# Shaping a minibinder against a polyketide cyclase

The target is a polyketide cyclase from Actinomycetospora.

Target sequence: MKESISIAAPVSTVVGVVSDLENPDRWANEAKAAEVQAHDADGRPSSIKVTLGAVGFRTTATYEVAYTDSSVTLTCSGDGGRLIRSSVITYEAAESGEGTELTMTSTMEVTVPVPEWGLERAMTRSARKNLESVRKDAEGAGGS

Starting binder sequence: QKLIEKLLEMIDEDDENSQIARFMLKIFKDLYEDYKDNGNDPKEKKELKEFLKSLKEQFKGYDKEFQKLLDELLKEIDQ

Predicted structure:
Amino acid sequence: MKESISIAAPVSTVVGVVSDLENPDRWANEAKAAEVQAHDADGRPSSIKVTLGAVGFRTTATYEVAYTDSSVTLTCSGDGGRLIRSSVITYEAAESGEGTELTMTSTMEVTVPVPEWGLERAMTRSARKNLESVRKDAEGAGGS
Amino acid sequence: QKLIEKLLEMIDEDDENSQIARFMLKIFKDLYEDYKDNGNDPKEKKELKEFLKSLKEQFKGYDKEFQKLLDELLKEIDQ
Repeated sequence: MKESISIAAPVSTVVGVVSDLENPDRWANEAKAAEVQAHDADGRPSSIKVTLGAVGFRTTATYEVAYTDSSVTLTCSGDGGRLIRSSVITYEAAESGEGTELTMTSTMEVTVPVPEWGLERAMTRSARKNLESVRKDAEGAGGS
Repeated sequence: QKLIEKLLEMIDEDDENSQIARFMLKIFKDLYEDYKDNGNDPKEKKELKEFLKSLKEQFKGYDKEFQKLLDELLKEIDQ
């Protein structure tokens, strides 16, 4: 899936929000908790173990994290428990004349027989909610 | 809708099979709500029925009442 949102904040602010992998509950609706497993040379999380879920289910996955000045990419290719075979999530921020355009792309392969069109629709719905939360945090004066 | 919420309530353990069941049911719930809002897409109906049959097979060892509610949900979709 691929979804975008316009955010009335600078690129650096938006990238800062999606880079805050120690407090994902502030901006990521699907992540209940994260445990940082490793840090890169700049001291940023480079491997995280995330508890994913909504009311009624929980699963854990380990994501490797890569950063640029304008993007965050999370990759799960081996430790997605019994459910996630692979997952790639990318947040990419681009300067828009009126702020930032944040684009989220996400692919996921699961181990259980879920229709692909259904998984894609659920991921799209989840992505839209996530982007709205990022916008709220990035634009909010009261967020700290 | 009410049948799906009942199915979710019947899953009260945190083992891996229960986590997978909740995941599949949550996706099914969202798709079934969209299917009902769209009204009459027979391709989605067929795929939802196949999804439910996969659920029944995946959790064949689950509680007899769980399987019975899945059958009731299959009948509800098929009307």

Every complex described here is a computed model, and every binding outcome is a prediction from such models rather than a measurement.

## The second and third helices

In trial 1, once I to R at position 27 is introduced, the predicted interaction with the target weakens. I27, on the binder's second helix, rests against target V114, and with arginine the binder can no longer be placed reliably. A long, charged side chain probably suits this nonpolar spot poorly. The parent sequence, meaning the best design so far, remains the starting one.

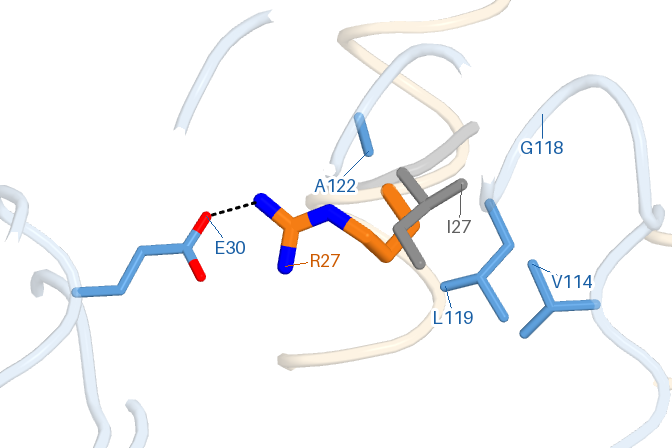
I to R at position 27 near target V114, G118 and A122, with the old side chain gray, the new one orange and target residues blue. Here and below, any dashes link polar atoms that lie close in one sampled model; the discussion ignores those that don't recur across predictions.

Trial 2 pairs E to Q at position 47 with S to I at position 54, and boosts predicted affinity. Both lie on the third helix. Q47 stays against target W117 but moves its hydrogen bond from that ring to target R121. Where serine met only target P113, I54 also reaches P115, plausibly a better nonpolar match for the proline rings. Either mutation could be responsible, and both are carried forward.

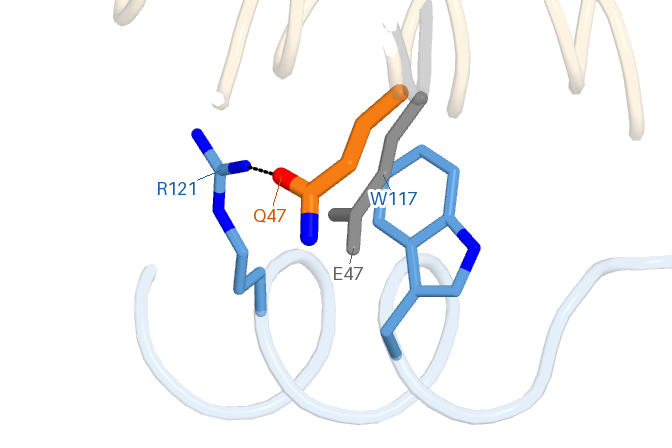
E to Q at position 47 beside target W117 and R121, with the old binder laid onto the new pose.

The mutant in trial 3, with E to D at position 16, R to D at 22, E to L at 44 and F to Y at 51, should bind less avidly than the parent sequence. D16 keeps the salt bridge to target R82, but D22 gives up arginine's hold on target G56 and F57, including a backbone hydrogen bond. L44 cannot pair with the charge of target R121, and Y51 loses target W117. Any of these losses could matter.

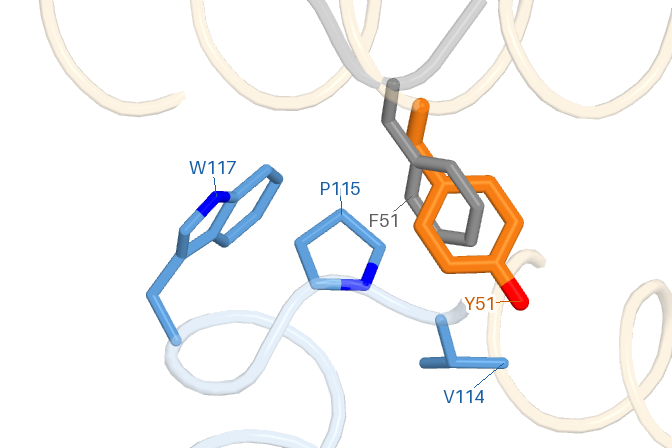
F to Y at position 51, with target V114, P115 and W117.

The trial 4 variant, E to K at position 16, I to T at 27 and L to F at 31, is predicted to be a weaker binder than the parent sequence. Lysine replaces the salt bridge to target R82 with a like charge. The smaller, more polar T27 leaves target V114 and only grazes G118 and A122, while F31 keeps target W117 and R121 but loses G118. The second helix seems less well seated.

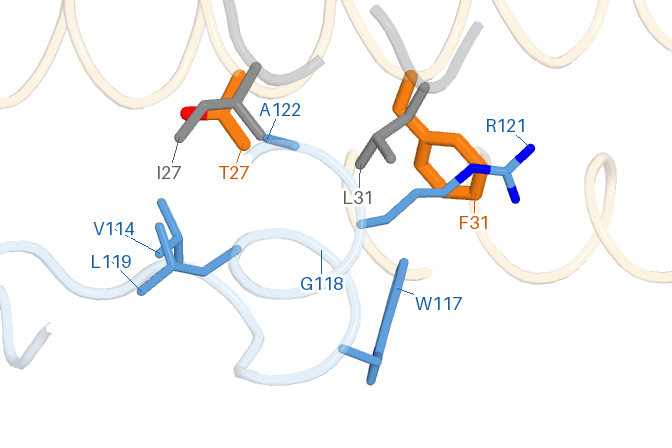
L to F at position 31 and I to T at position 27, with target V114, W117, G118, R121 and A122.

Once trial 5 introduces F to L at position 23, L to R at 31 and F to I at 51, the modelled interaction weakens sharply. In the parent sequence, F23 nestles among target F57, L83, V110, V112 and V114, L31 lies along target W117, G118 and R121, and F51 covers target V114, P115 and W117. The variant has no dependable pose, so lost hydrophobic packing is only the likely explanation.

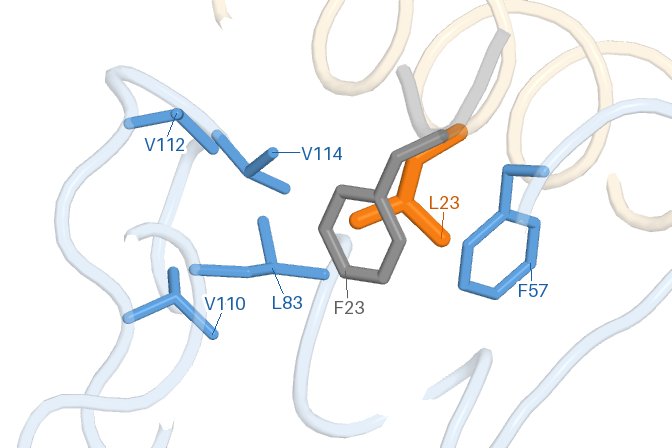
F to L at position 23 among target F57, L83, V110, V112 and V114, with the variant laid onto the earlier pose.

In trial 6, the mutations Q to N at position 19, E to T at 44, L to M at 48 and I to Y at 54 severely compromise predicted affinity. Q19 and L48 only brush the target, whereas E44 pairs with target R121 and I54 sits on target P113 and P115. Losing the charge or crowding the prolines might contribute, but the new complex is too uncertain to tell.

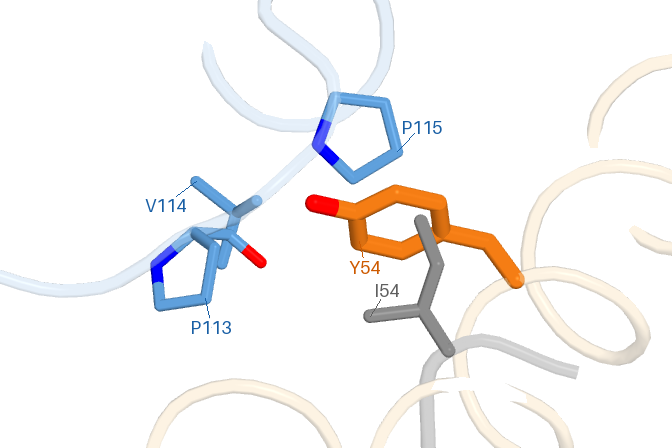
I to Y at position 54, with target P113, V114 and P115.

## Along the second helix

The trial 7 mutant, E to Q at position 16 with F to E at 23, should bind less avidly than the parent sequence. Neutral Q16 loses the salt bridge to target R82. Of the hydrophobic cluster that surrounded the phenylalanine, E23 retains only target F57. A carboxylate is probably costly in such greasy surroundings, though the two effects are not separated.

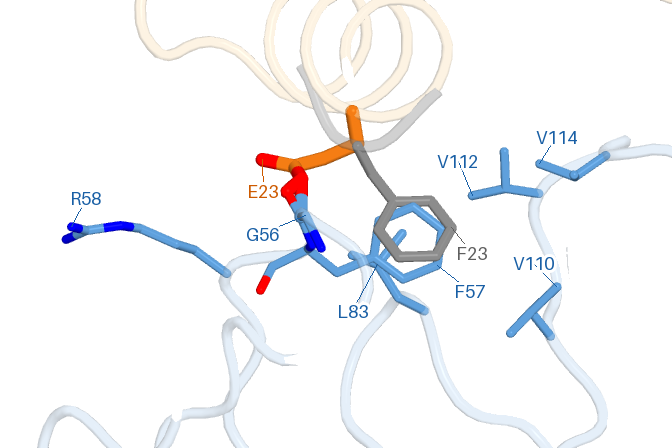
F to E at position 23, with target F57, L83, V110 and V112.

In trial 8, the variant with D to I at position 30 is about the same as the parent sequence in predicted binding. Isoleucine gives up a salt bridge to target R125 but still leans on that residue and adds target A122, while binder I27 slips off target V114. Gains and losses appear to cancel, and D30 stays.

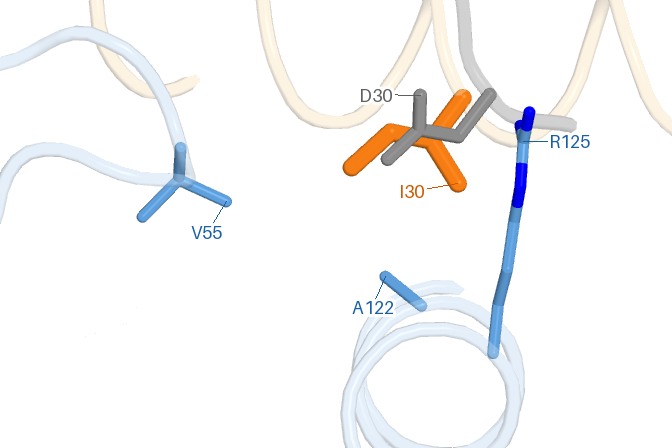
D to I at position 30, with target V55, A122 and R125.

With E to P at position 16, Q to E at 19 and M to Q at 24 introduced in trial 9, the predicted interaction weakens. E19 gains a hydrogen bond to target T59, and Q24 gains one to the backbone of target P113. P16 trades the salt bridge with target R82 for a backbone hydrogen bond. That trade, or proline's constraint on the helix, may outweigh the new bonds.

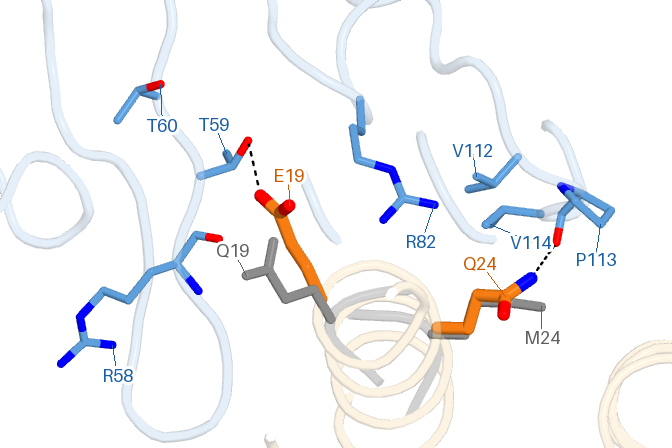
Q to E at position 19 and M to Q at position 24, with target R58, T59, R82 and P113.

The mutation in trial 10, N to Q at position 17, leaves predicted affinity essentially intact. Neither amide holds a lasting contact with the target here, so an extra methylene presumably has little to affect. It is not kept.

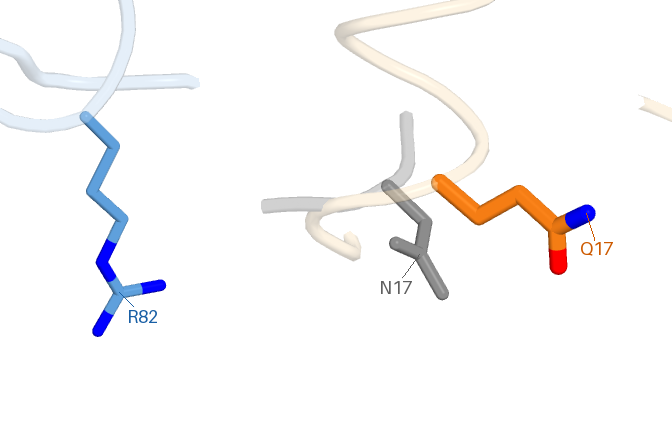
N to Q at position 17, with target R82.

The trial 11 mutant, E to Y at position 16, D to I at 30 and F to L at 51, should bind much as the parent sequence does. Y16 lies against target R82 and L83 and hydrogen bonds to T111, and I30 again meets target A122. However, both positions lose their salt bridges, and L51 merely skims target P115. This looks like compensation, and the parent sequence stands.

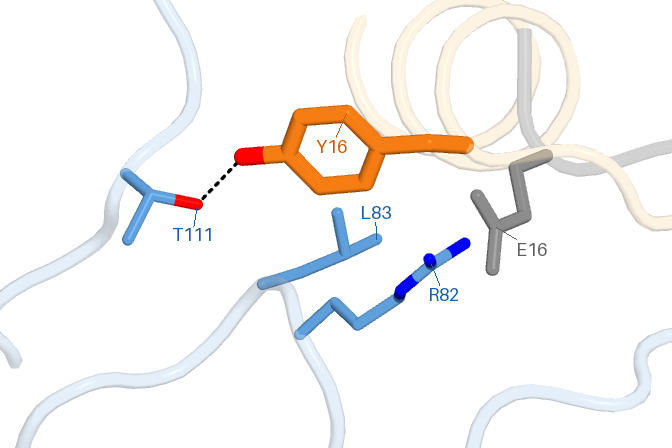
E to Y at position 16, with target R82, L83 and T111.

The variant in trial 12, with D to R at position 12, N to A at 17, I to A at 20 and M to Q at 24, is predicted to be a stronger binder than the parent sequence. Position 12, in a loop, and position 17 have no persistent target contact before or after, and A20 still reaches target V112. Where methionine simply rested on target P113, Q24 hydrogen bonds to its backbone and touches V112. Satisfying a backbone group in a loop is an appealing explanation, but the same bond appeared in the unfavorable trial 9, so Q24 cannot take the credit alone. All four mutations are carried forward.

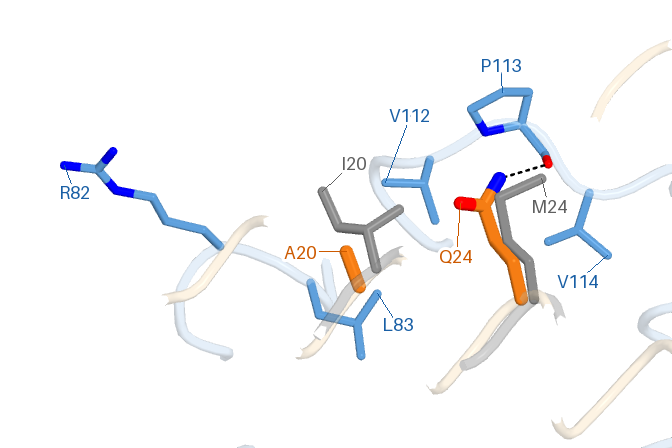
M to Q at position 24 and I to A at position 20, with target R82, V112 and P113.

Once R to Y at position 22 and F to Y at 23 are introduced in trial 13, the computed interaction weakens. Y22 keeps target F57 but loses the hydrogen bond to the backbone of target G56. Y23 keeps target F57 and L83 but no longer meets V110, perhaps because its hydroxyl fits that nonpolar patch poorly.

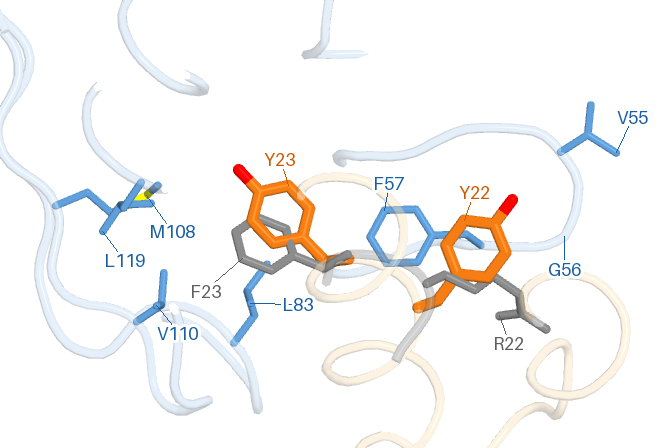
F to Y at position 23 and R to Y at position 22, with target G56, F57, L83 and V110.

## The target's proline loop

In trial 14, the mutations Q to E at position 19, E to Q at 44 and F to W at 51 boost predicted affinity. Position 19 leaves the backbone of target R58 to lie against target L83 and form a salt bridge with R82, which binder E16 relinquishes. Q44 loses the salt bridge to target R121, and W51 sets a larger ring on target V114 and P115, though without the W117 contact. All three enter the parent sequence.

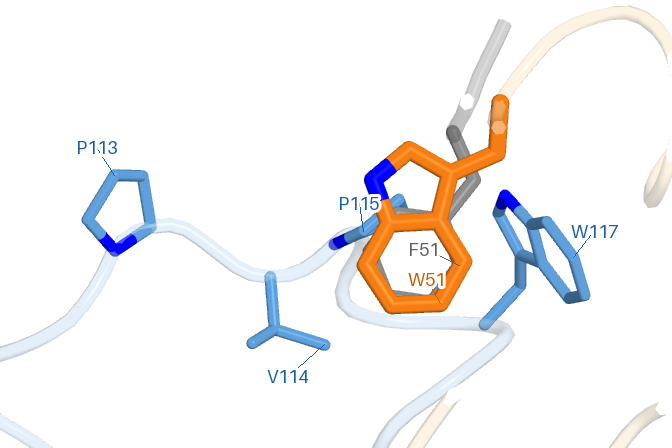
F to W at position 51, with target P113, V114, P115 and W117.

The trial 15 mutant, W to F at position 51, should bind less avidly than the parent sequence. This reversal isolates tryptophan as a contributor, and W51 stays. Both rings touch target V114 and P115, so their partners do not explain the difference, although the broader indole may cover them more fully.

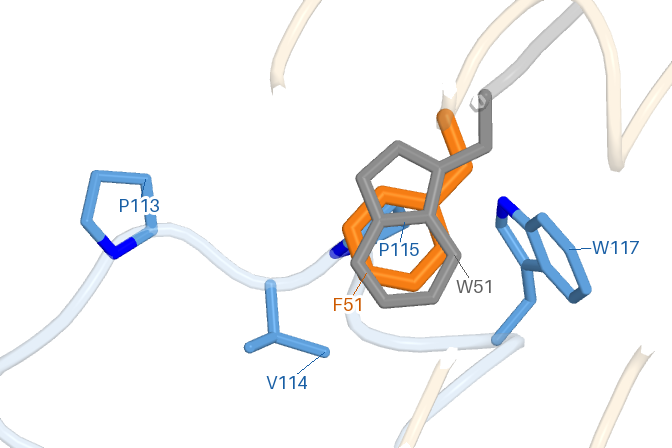
W to F at position 51, with target P113, V114, P115 and W117.

## Facing the target's helix

In trial 16, the variant with D to W at position 30 is predicted to be a far weaker binder than the parent sequence. D30 sits near the like charge of target E30, whereas tryptophan contacts target V55, G56, A122 and R125 and hydrogen bonds to the V55 backbone. Binder E19 loses target L83, but the contacts hardly explain so large a drop. Since isoleucine was tolerated earlier, the bulkier indole may disturb how the helix sits.

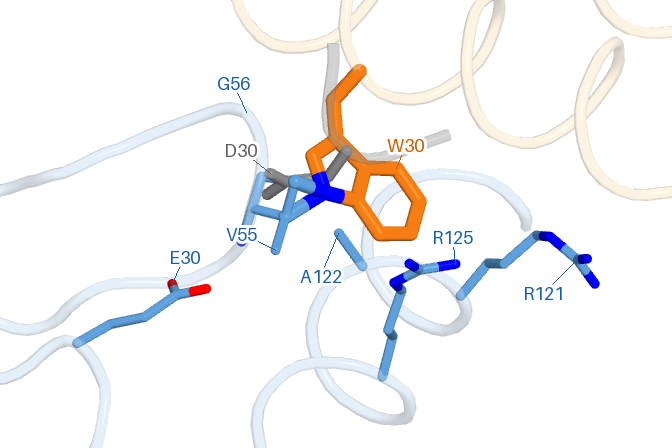
D to W at position 30, with target E30, V55, G56, A122 and R125.

Once trial 17 introduces L to K at position 8, R to N at 22, L to V at 31 and D to T at 34, the predicted interaction weakens greatly. K8, on the first helix, loses leucine's contact with target G56, while position 22 makes only glancing contact either way. V31 keeps target W117 and G118 but loses R121 and A122, and T34 forfeits the salt bridge to target R125. The damage cannot be assigned to any one mutation.

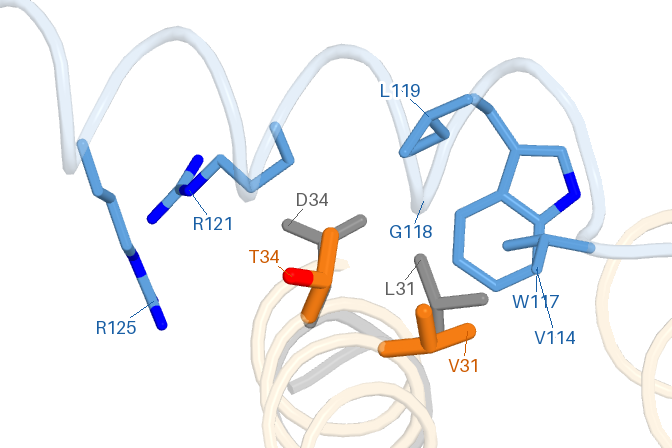
L to V at position 31 and D to T at position 34 near target W117, G118, R121 and R125, with the old binder laid onto the new pose.

The mutation in trial 18, L to A at position 31, boosts predicted affinity. Leucine spanned target W117, G118, R121 and A122, and alanine touches only G118. Elsewhere, binder I27 gains target V114 and L119 and binder Q24 rests on target P113, although some contacts lapse, including that of binder F23 with target V114. A very small side chain opposite glycine may let the helices settle together. Valine, also smaller than leucine, was tried only alongside other mutations, so it does not test that idea. A31 is kept.

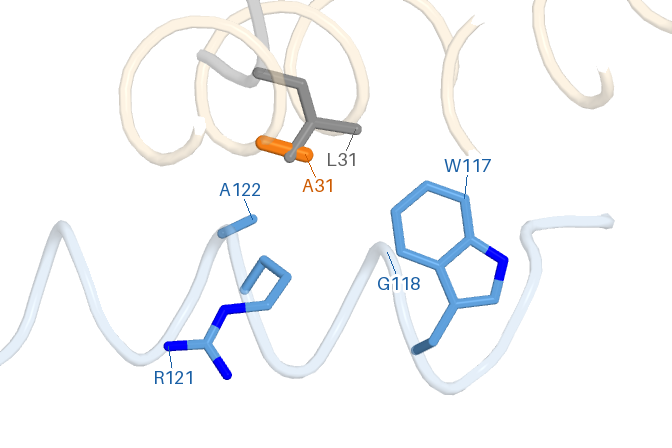
L to A at position 31, with target W117, G118, R121 and A122.

## The whole interface

The best design is the product of trial 18, which also carries the mutations from trials 2, 12 and 14. It is predicted to bind far better than the starting design, and its interface is modelled with confidence.

Final binder sequence: QKLIEKLLEMIREDDEASEAARFQLKIFKDAYEDYKDNGNDPKQKKQLKEWLKILKEQFKGYDKEFQKLLDELLKEIDQ

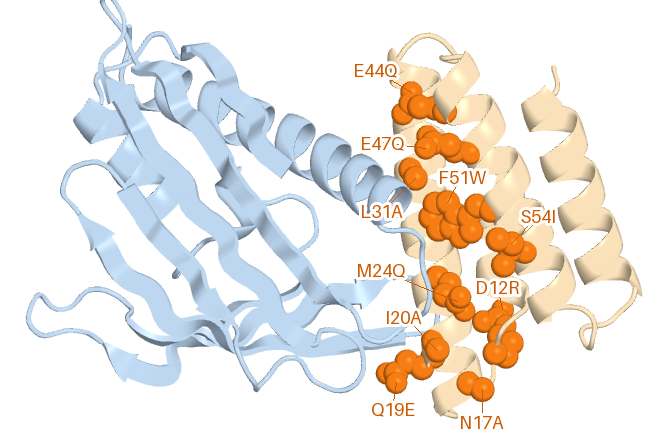
The whole final complex, with the target pale blue, the binder pale orange and side chains that differ from the start as orange spheres.

The predictions favor a binder with a hydrophobic centre: phenylalanine at 23 against target F57, L83, V110 and V112, isoleucine at 27 against target V114 and L119, and tryptophan at 51 over target V114, P115 and W117. Opposite target G118, they prefer alanine to leucine at 31. Single mutations support the choices at 27, 31 and 51, while the case for F23 rests on combined ones.

Around that centre, the favored design offers acidic side chains to the target's arginines, with E16 and E19 meeting target R82, and E33, D34 and D37 facing the cluster of target R121, R125 and R128. Binder R22 and Q24 hydrogen bond to the target backbone at G56 and P113, and binder Q47 and L48 lie against target W117, though their separate contributions are untested.

The predictions argue against arginine at 27 and tryptophan at 30 and, less directly, against polar replacements at 23 or stripping the charge from 22 or 34. They reward fit more than sheer contact, since a large ring that touches more of the target can lower predicted affinity and an alanine that touches less can raise it.